The target was an unannotated protein from Aquihabitans daechungensis, possibly just one of its domains.

Target sequence: MQGEDATGGVVVRTATADDLAAVAALHIQAFPGSVLGELGVEAVRRSYNWQLTGPHDLTALVTTRSGRVTGFLFGGVFRGSTIGFVKAERWFLVSRVARHPGILLRAVGWKRITLGVRLLLRRPAAPVAEKPDAVPRKSFGVLAIAVDPASQGQGVGAILMAEATRRATAQGFLAMHLTVHPTNTSAVSFYRSLGWVEMNEPNGTWVGRMTLALVAEGTEGAESAESTESAAERDVL

Starting minibinder: MFTLLDLIEKFVYYLKLAKEGNPDALEEFFDFVFEFFDEFEEDYDEYGDDFDDDDYYDRDEIILLNMLLIMFAVYRLFNKLRR

Modelled complex:
């Protein structure tokens, strides 16, 4: 018998370029209908390679079981995660679409096209007034997290998030943030169970932004740090 | 802040350069497209006002799709006109 029991066999580690084929395959399985996935597995691989190689402060994780990648998380501070990718791969992407023009018709429903038209037609917006739920400036962004559907229910997502949280805390981040589809109630419940809270827009609506406050690591005196943190905890921010 | 009119003006300008034989016109227009969309990526907190609640999570994919649509359409047009 070559397998360990399911609870003892999951290993989390830093992702490398050798993992990106598996990461790309998981992306396509986890995010059906994504524009990136409709461009094909090589486009997905190149997108994650841009995250690894571009000007980002990246934390990239995979989980494995018996040497197989079961999940991934990419996070950190990104500088052009989408636009930088398109700049870096402009001719690959144009060539991909030129050879397979049906990709654009399959990649997005008319809703994404109409939202894109609204984006192009937007007038310069007045500055939004106060944003009391704004993400703190030193915040670790979770770009993508996915778990192999065959491995769901085995705590892989919690393992990934716990390690990302530990690394973000060790790197001095004060918070983490992510965006989740508001109707994905299972993901929202999962993040809430880990202590994440929803961030409302100034008009009171919720568009899927969530945040997690981090406790600073370090050698700070327990009294001094505890006093400051206790006051903040009593105020809930 | 760039507007759709700015995008159209740049398109016309670089289209003219391409018709005059400038070999860099297409790439330079693409560089403006990147700059145009970069404004949307930088304003994380203000971006949500332009999308309804169900589609905010798609923001990066909407940007990606629209950039590709513009780049592909212009690529096709410039290639036809450089002949």
């Amino acid at each position: 018998m070559q397998g360990e029991d399911a609870t003892g066999g999951v290993v989390v580690r830093t992702a490398t370029a050798d993992d990106l084929a598996a990461v790309a395959a998981l992306h396509i399985q986890a995010f059906p209908g994504s524009v990136l996935g409709e461009l094909g597995v090589e486009a997905v691989r190149r997108s994650y390679n841009w995250q690894l190689t571009g000007p980002h402060d990246l934390t990239a994780l995979v989980t494995t079981r018996s040497g197989r990648v079961t999940g991934f998380l990419f996070g950190g501070v990104f500088r052009g995660s989408t636009i930088g990718f398109v700049k870096a791969e402009r001719w690959f992407l144009v060539s991909r679409v030129a050879r397979h023009p049906g990709i654009l018709l399959r990649a997005v429903g008319w809703k994404r096209i109409t939202l894109g038209v609204r984006l192009l037609l937007r007038r310069p917006a007045a500055p939004v007034a106060e944003k009391p739920d704004a993400v703190p400036r030193k915040s670790f962004g979770v770009l993508a997290i996915a778990v192999d559907p065959a491995s769901q229910g085995q705590g892989v997502g919690a393992i990934l998030m716990a390690e990302a949280t530990r690394r973000a805390t060790a790197q001095g981040f004060l918070a983490m943030h992510l965006t989740v589809h508001p109707t994905n109630t299972s993901a929202v419940s999962f993040y809430r169970s880990l202590g994440w809270v929803e961030m409302n827009e100034p008009n009171g609506t919720w568009v899927g932004r969530m945040t997690l406050a981090l406790v600073a690591e370090g050698t700070e005196g327990a009294e001094s740090a505890e006093s400051t943190e206790s006051a903040a905890e009593r105020d809930v921010l | 802040m760039f507007t759709l009119l700015d995008l159209i003006e740049k398109f016309v300008y670089y289209l003219k350069l391409a018709k005059e034989g400038n070999p860099d016109a297409l790439e330079e227009f693409f560089d403006f497209v990147f700059e145009f969309f970069d404004e949307f990526e930088e304003d994380y907190d203000e971006y949500g006002d332009d999308f309804d609640d169900d589609d905010y999570y798609d923001r990066d994919e909407i940007i990606l799709l629209n950039m590709l649509l513009i780049m592909f359409a212009v690529y096709r047009l410039f290639n036809k006109l450089r002949r």

All structures were computed, and every effect described here came from a model's assessment of the predicted interface, with nothing measured.

Round 1 combined D45->Y and Y57->D in the binder and left predicted affinity about the same. Loop residue Y57 had rested against target H181 and hydrogen-bonded to it, whereas the aspartate formed a salt bridge with target R112, perhaps an even trade. Y45, in helix 2, found no lasting contact. The starting sequence remained the working design.

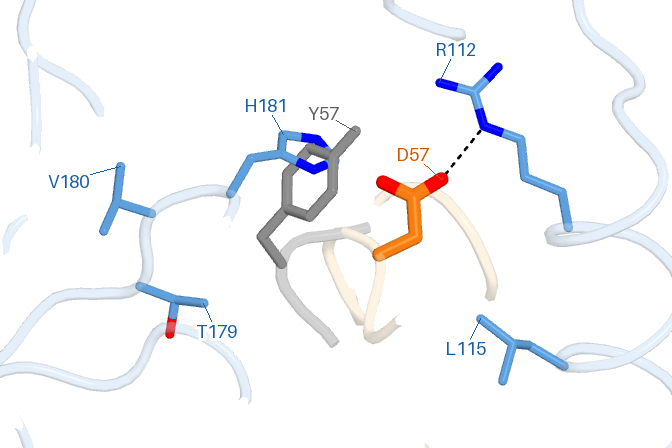
Y57->D near target R112 and H181, with the old side chain gray, the new one orange and target residues blue. Each close-up shows one of several predicted models, with close polar atoms joined by dashes; the text goes by what most predictions agree on, which may be fewer bonds.

In round 2, D50->E and L69->I made no real difference to predicted affinity and were not kept. The binder repositioned, and the backbone hydrogen bond from loop residue D50 to target R118 gave way to glancing contacts. In helix 3, isoleucine met target L104 just as leucine had, consistent with their similar size and hydrophobicity.

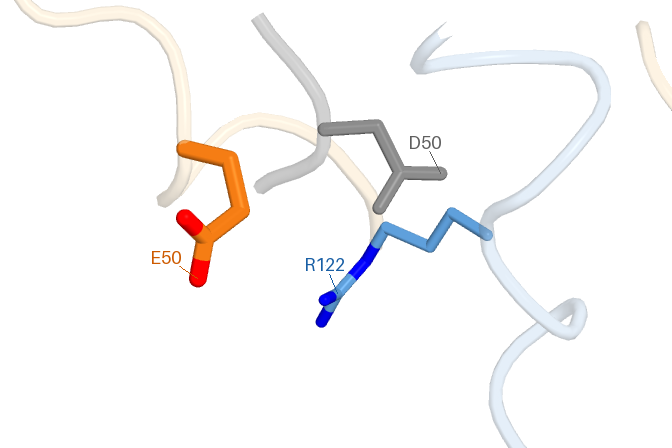
D50->E near target R122, with the old binder overlaid on the new pose.

Predicted affinity decreased in round 3, with D49->Y and L64->I. Helix 3 residue L64 had nestled against target V35 and L36, but isoleucine, which branches closer to the backbone, met target T82 instead. Losing that hydrophobic fit may have outweighed the new contact between loop residue Y49 and target R122. Both substitutions were dropped.

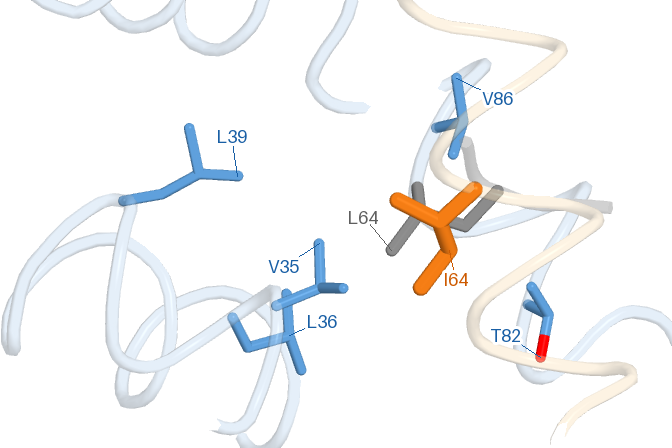
L64->I among target V35, L36, L39, T82 and V86.

Round 4 tried Y57->S and I63->E, and predicted affinity held steady. Serine preserved the hydrogen bond to target H181, so that bond did not require a ring. In helix 3, glutamate exchanged isoleucine's hydrophobic contacts with target I83 and L119 for one with T82. The binder moved and its E27 gained a hydrogen bond to target W91, possibly compensating. The working design stayed unchanged.

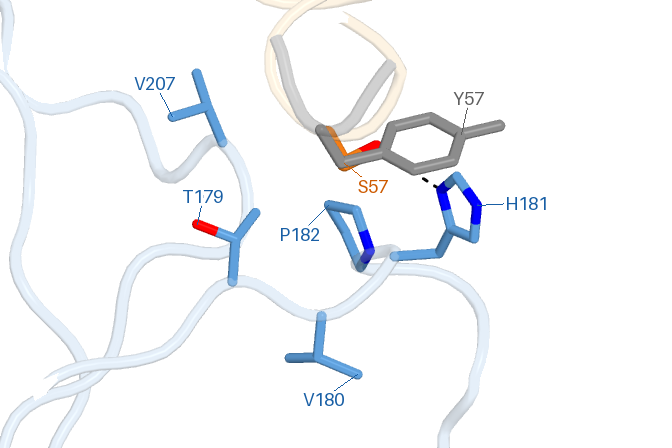
Y57->S beside target T179, V180, H181, P182 and V207.

F34->W and Y57->L, in round 5, decreased predicted affinity and were discarded. The larger ring in helix 2 reached the same target residues as before: V86, K87 and R90. L57 left target H181 for R112, and binder Y56 lost target T179 and V207. Leucine offers neither the hydrogen bond of serine nor the salt bridge of aspartate, which may have mattered, although crowding by tryptophan could also have contributed.

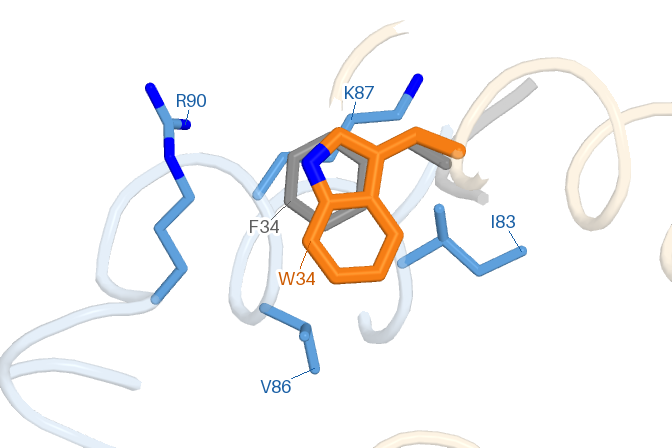
F34->W facing target I83, V86, K87 and R90.

Round 6 brought F2->Y, D55->N and F72->L, with predicted affinity essentially unchanged. Y2, near the binder's N-terminus, only grazed target P124, and neutralizing loop residue D55 removed its salt bridge to target K111. In helix 3, L72 held target V97 and A98 but no longer reached L104. New contacts from binder Y57 and L65 to target R112 may have offset these losses. None of the substitutions was retained.

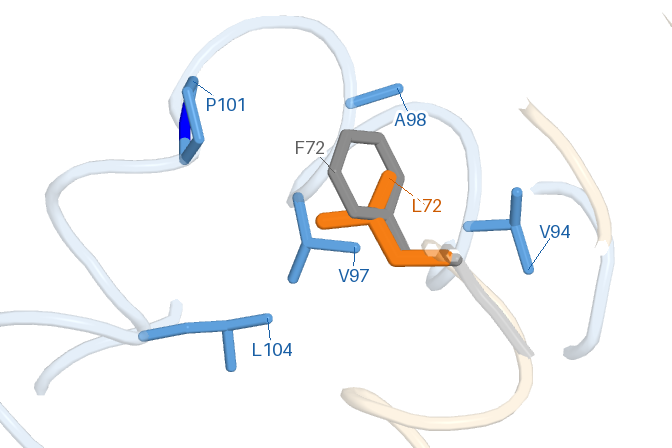
F72->L near target V94, V97, A98, P101 and L104.

With F37->M, M71->Y and F72->V in round 7, predicted affinity decreased sharply. M37, in helix 2, largely lost phenylalanine's contact with target L120. Along helix 3, Y71 kept methionine's target partners V86, R90 and V94, but the small V72 lost target A98, and binder Y75 lost target V94. A rigid ring beside a shortened side chain may have fitted this hydrophobic surface poorly. The set was rejected.

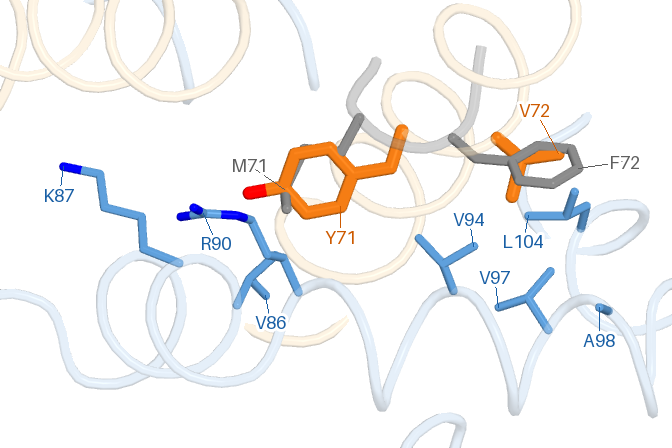
M71->Y and F72->V with target V86, K87, R90, V94, V97, A98 and L104.

Round 8 joined F2->Y, D45->Y and N66->T, and predicted affinity increased. Y2 made no stable contact. Where D45 had only brushed target R209, tyrosine lay against both H177 and R209 in a shifted pose. In helix 3, T66 kept target G116 and added L120, plausibly because its methyl group suits a leucine neighbor better than an amide does. Both tyrosines had appeared in neutral rounds, which hinted at T66 without isolating it. This became the working design.

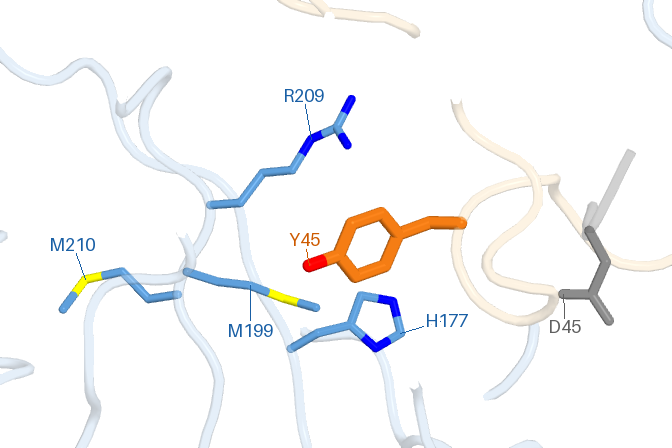
D45->Y near target H177, M199, R209 and M210, with the old binder overlaid on the new pose.

Round 9, Y56->D with I70->Y, produced a large decrease in predicted affinity, and neither was kept. Loop residue Y56 had spread across target T179, V180, H181, P182 and V207, a patch that the short, charged aspartate scarcely reached. Y70, in helix 3, made fuller contact with target L120, but apparently could not make up for the missing ring.

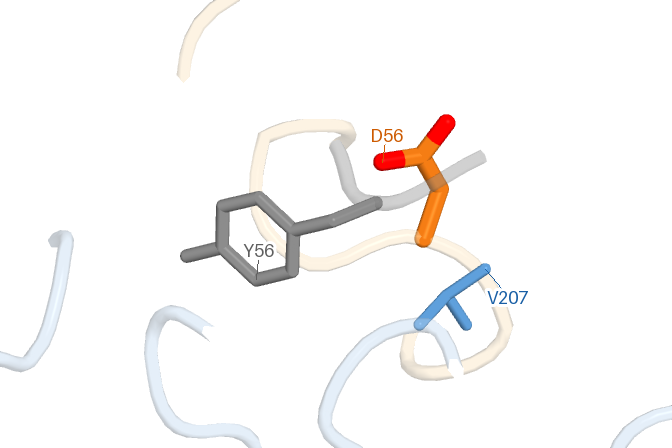
Y56->D near target V207, with the old binder overlaid on the new pose.

The loop substitutions F51->Y and D52->N decreased predicted affinity in round 10. Locally both looked helpful: Y51 gained target L115, and N52 removed a negative charge close to target E201. However, the binder shifted, its E27 lost bonds to target R90 and W91, and its Y56 lost target T179. Those distant losses may have dominated, and the pair was set aside.

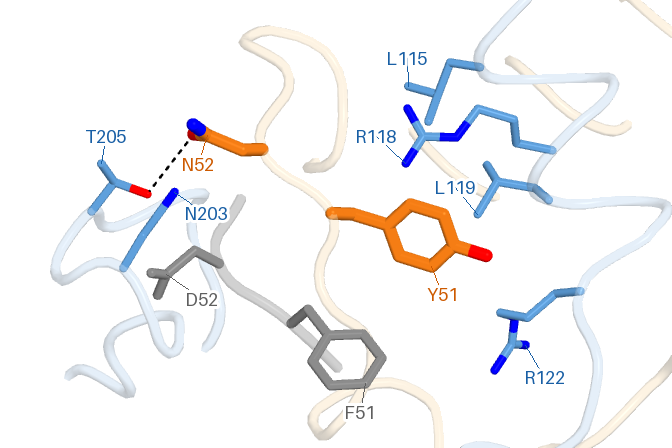
F51->Y and D52->N near target L115, R118, L119, R122, N203 and T205, with the old binder overlaid on the new pose.

In round 11, D53->S and M71->K caused a steep decrease in predicted affinity and were abandoned. The model could not place the binder reliably, leaving only the old contacts to interpret. Loop residue D53 had formed salt bridges with target R118 and R209, which serine cannot do. Lysine at 71 would have brought a positive charge beside target V86, V94 and the like-charged R90.

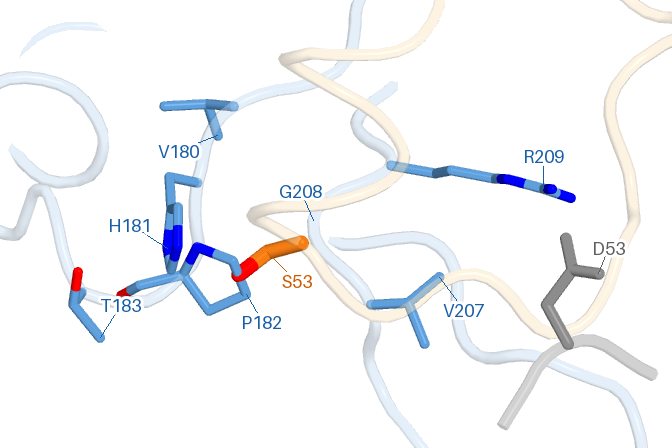
D53->S near target V180 to T183 and V207 to R209, with the variant overlaid on the earlier design's pose.

Round 12 tested D50->N, Y57->F and M71->Q, and predicted affinity decreased greatly. N50 gave up a salt bridge to target R209, while F57 kept target L115 but lost L119. Q71 hydrogen-bonded to the backbone of target R90 yet lost V86, suggesting that a polar bond was poor compensation for hydrophobic contact. The working design was left as it was.

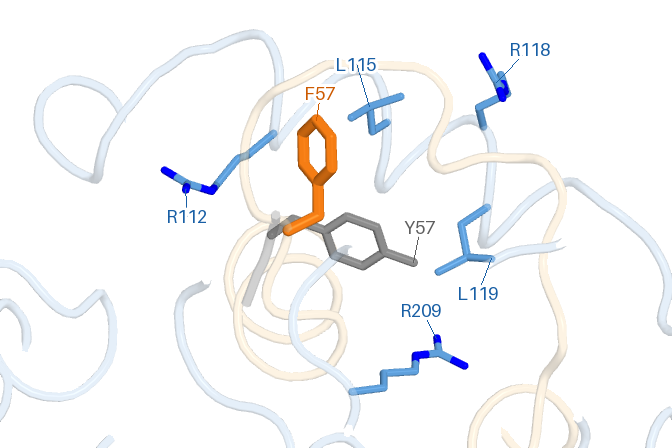
Y57->F among target R112, L115, R118, L119 and R209.

Predicted affinity also decreased sharply in round 13, with D31->N, D43->A and E46->I, all in helix 2. The salt bridge from D31 to target R90 became a neutral hydrogen bond. D43 had hydrogen-bonded to target F78, G80 and S81, whereas alanine only skimmed target P124 in an altered pose. Position 46 had no regular partner either way, so the lost polar interactions seemed the likelier cause. All three were dropped.

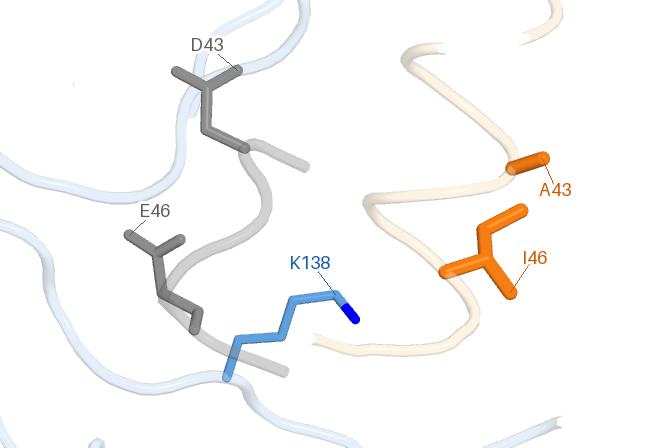
D43->A and E46->I with target K138, the old binder overlaid on the new pose.

Round 14 introduced E39->K, Y45->L and M71->W, for a large decrease in predicted affinity. K39 lost target I83, and L45 lost target H177 and R209. The bulky W71 left target V86 and reached W91, while binder L26 and E27 lost their hold on that same target tryptophan, as though displaced. Nothing was carried forward.

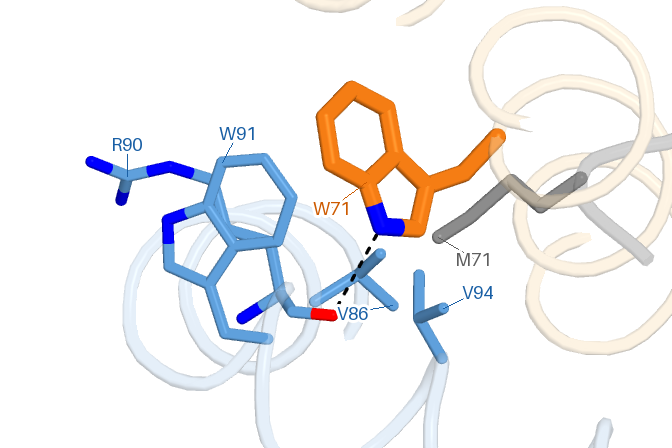
M71->W against target V86, R90, W91 and V94.

After L26->P, R59->L and M71->R in round 15, predicted affinity decreased steeply, and the variant was discarded. No trustworthy binding arrangement emerged. L26 had contacted target W91, and R59, in helix 3, had contacted target L119. Proline could have distorted helix 2, and arginine at 71 could have been repelled by target R90, but their effects could not be separated.

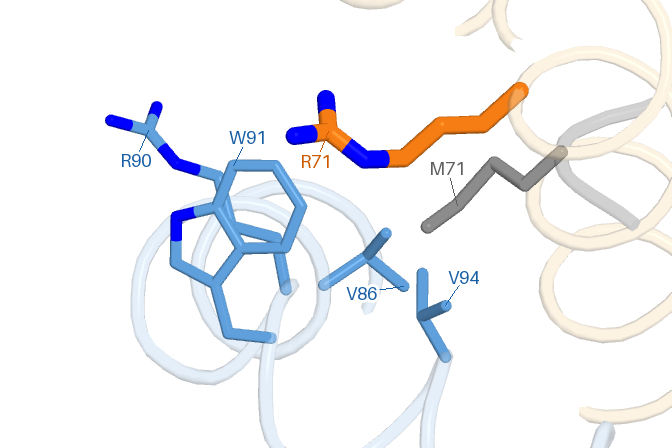
M71->R with target V86, R90, W91 and V94.

Round 16 paired F40->I with D60->Q, and predicted affinity increased. In helix 2, F40 had touched target W50 and G84, whereas isoleucine settled against target L119 and R122. Q60, in helix 3, preserved the hydrogen bond to target T82 without a charge. As the binder moved, its L4 and F36 gained target L120, which its F37 lost, and its F30 gained target V94. This redistributed hydrophobic contact may explain the gain, though neither substitution was tested alone. Both were kept.

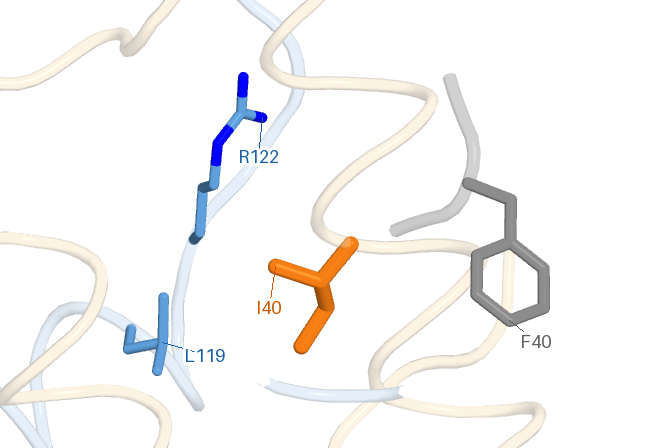
F40->I beside target L119 and R122, with the old binder overlaid on the new pose.

The best design overall carried F2->Y, F40->I, D45->Y, D60->Q and N66->T. Its predicted affinity was far higher than at the start, and its interface was modelled with confidence.

Final sequence: MYTLLDLIEKFVYYLKLAKEGNPDALEEFFDFVFEFFDEIEEDYYEYGDDFDDDDYYDRQEIILLTMLLIMFAVYRLFNKLRR

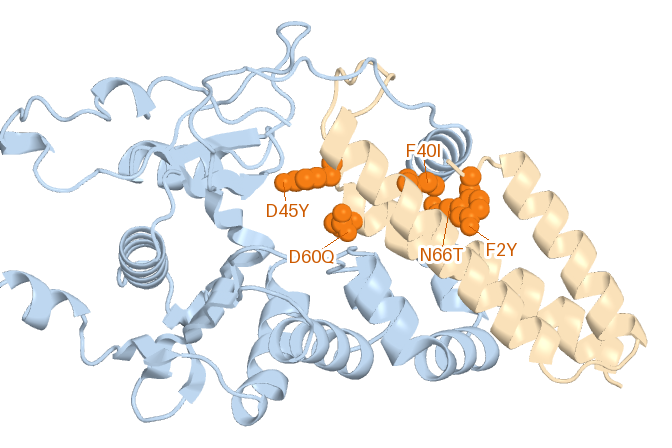
The final complex, with the target pale blue, the binder pale orange and side chains that differ from the start as orange spheres.

For this target, the predictions favored broad hydrophobic coverage of its helices. Binder L26, F30 and F34 covered the stretch from target V86 to V94, while F36, F37, I40 and T66 met target L119 and L120. In helix 3, L64, L68, M71 and F72 supplied nonpolar side chains for target V35, L36, L39, V86, V94 and V97. Around this core, the predictions favored acids at binder 31 and 53 for target R90 and R118, a hydrogen-bonding group at 60 for target T82, and a broad ring at 56 for target T179 to P182 and V207. Binder 57, 63 and 69 tolerated some change, and Y2 and Y45 had no clear contacts in the final complex.

The predictions argued most consistently against replacing M71: every variant with a charged, polar or aromatic residue there fared far worse, though each carried other substitutions. With the same caveat, they disfavored isoleucine at 64, valine at 72, aspartate at 56, proline in helix 2 and stripping the acids from 31, 43 and 53.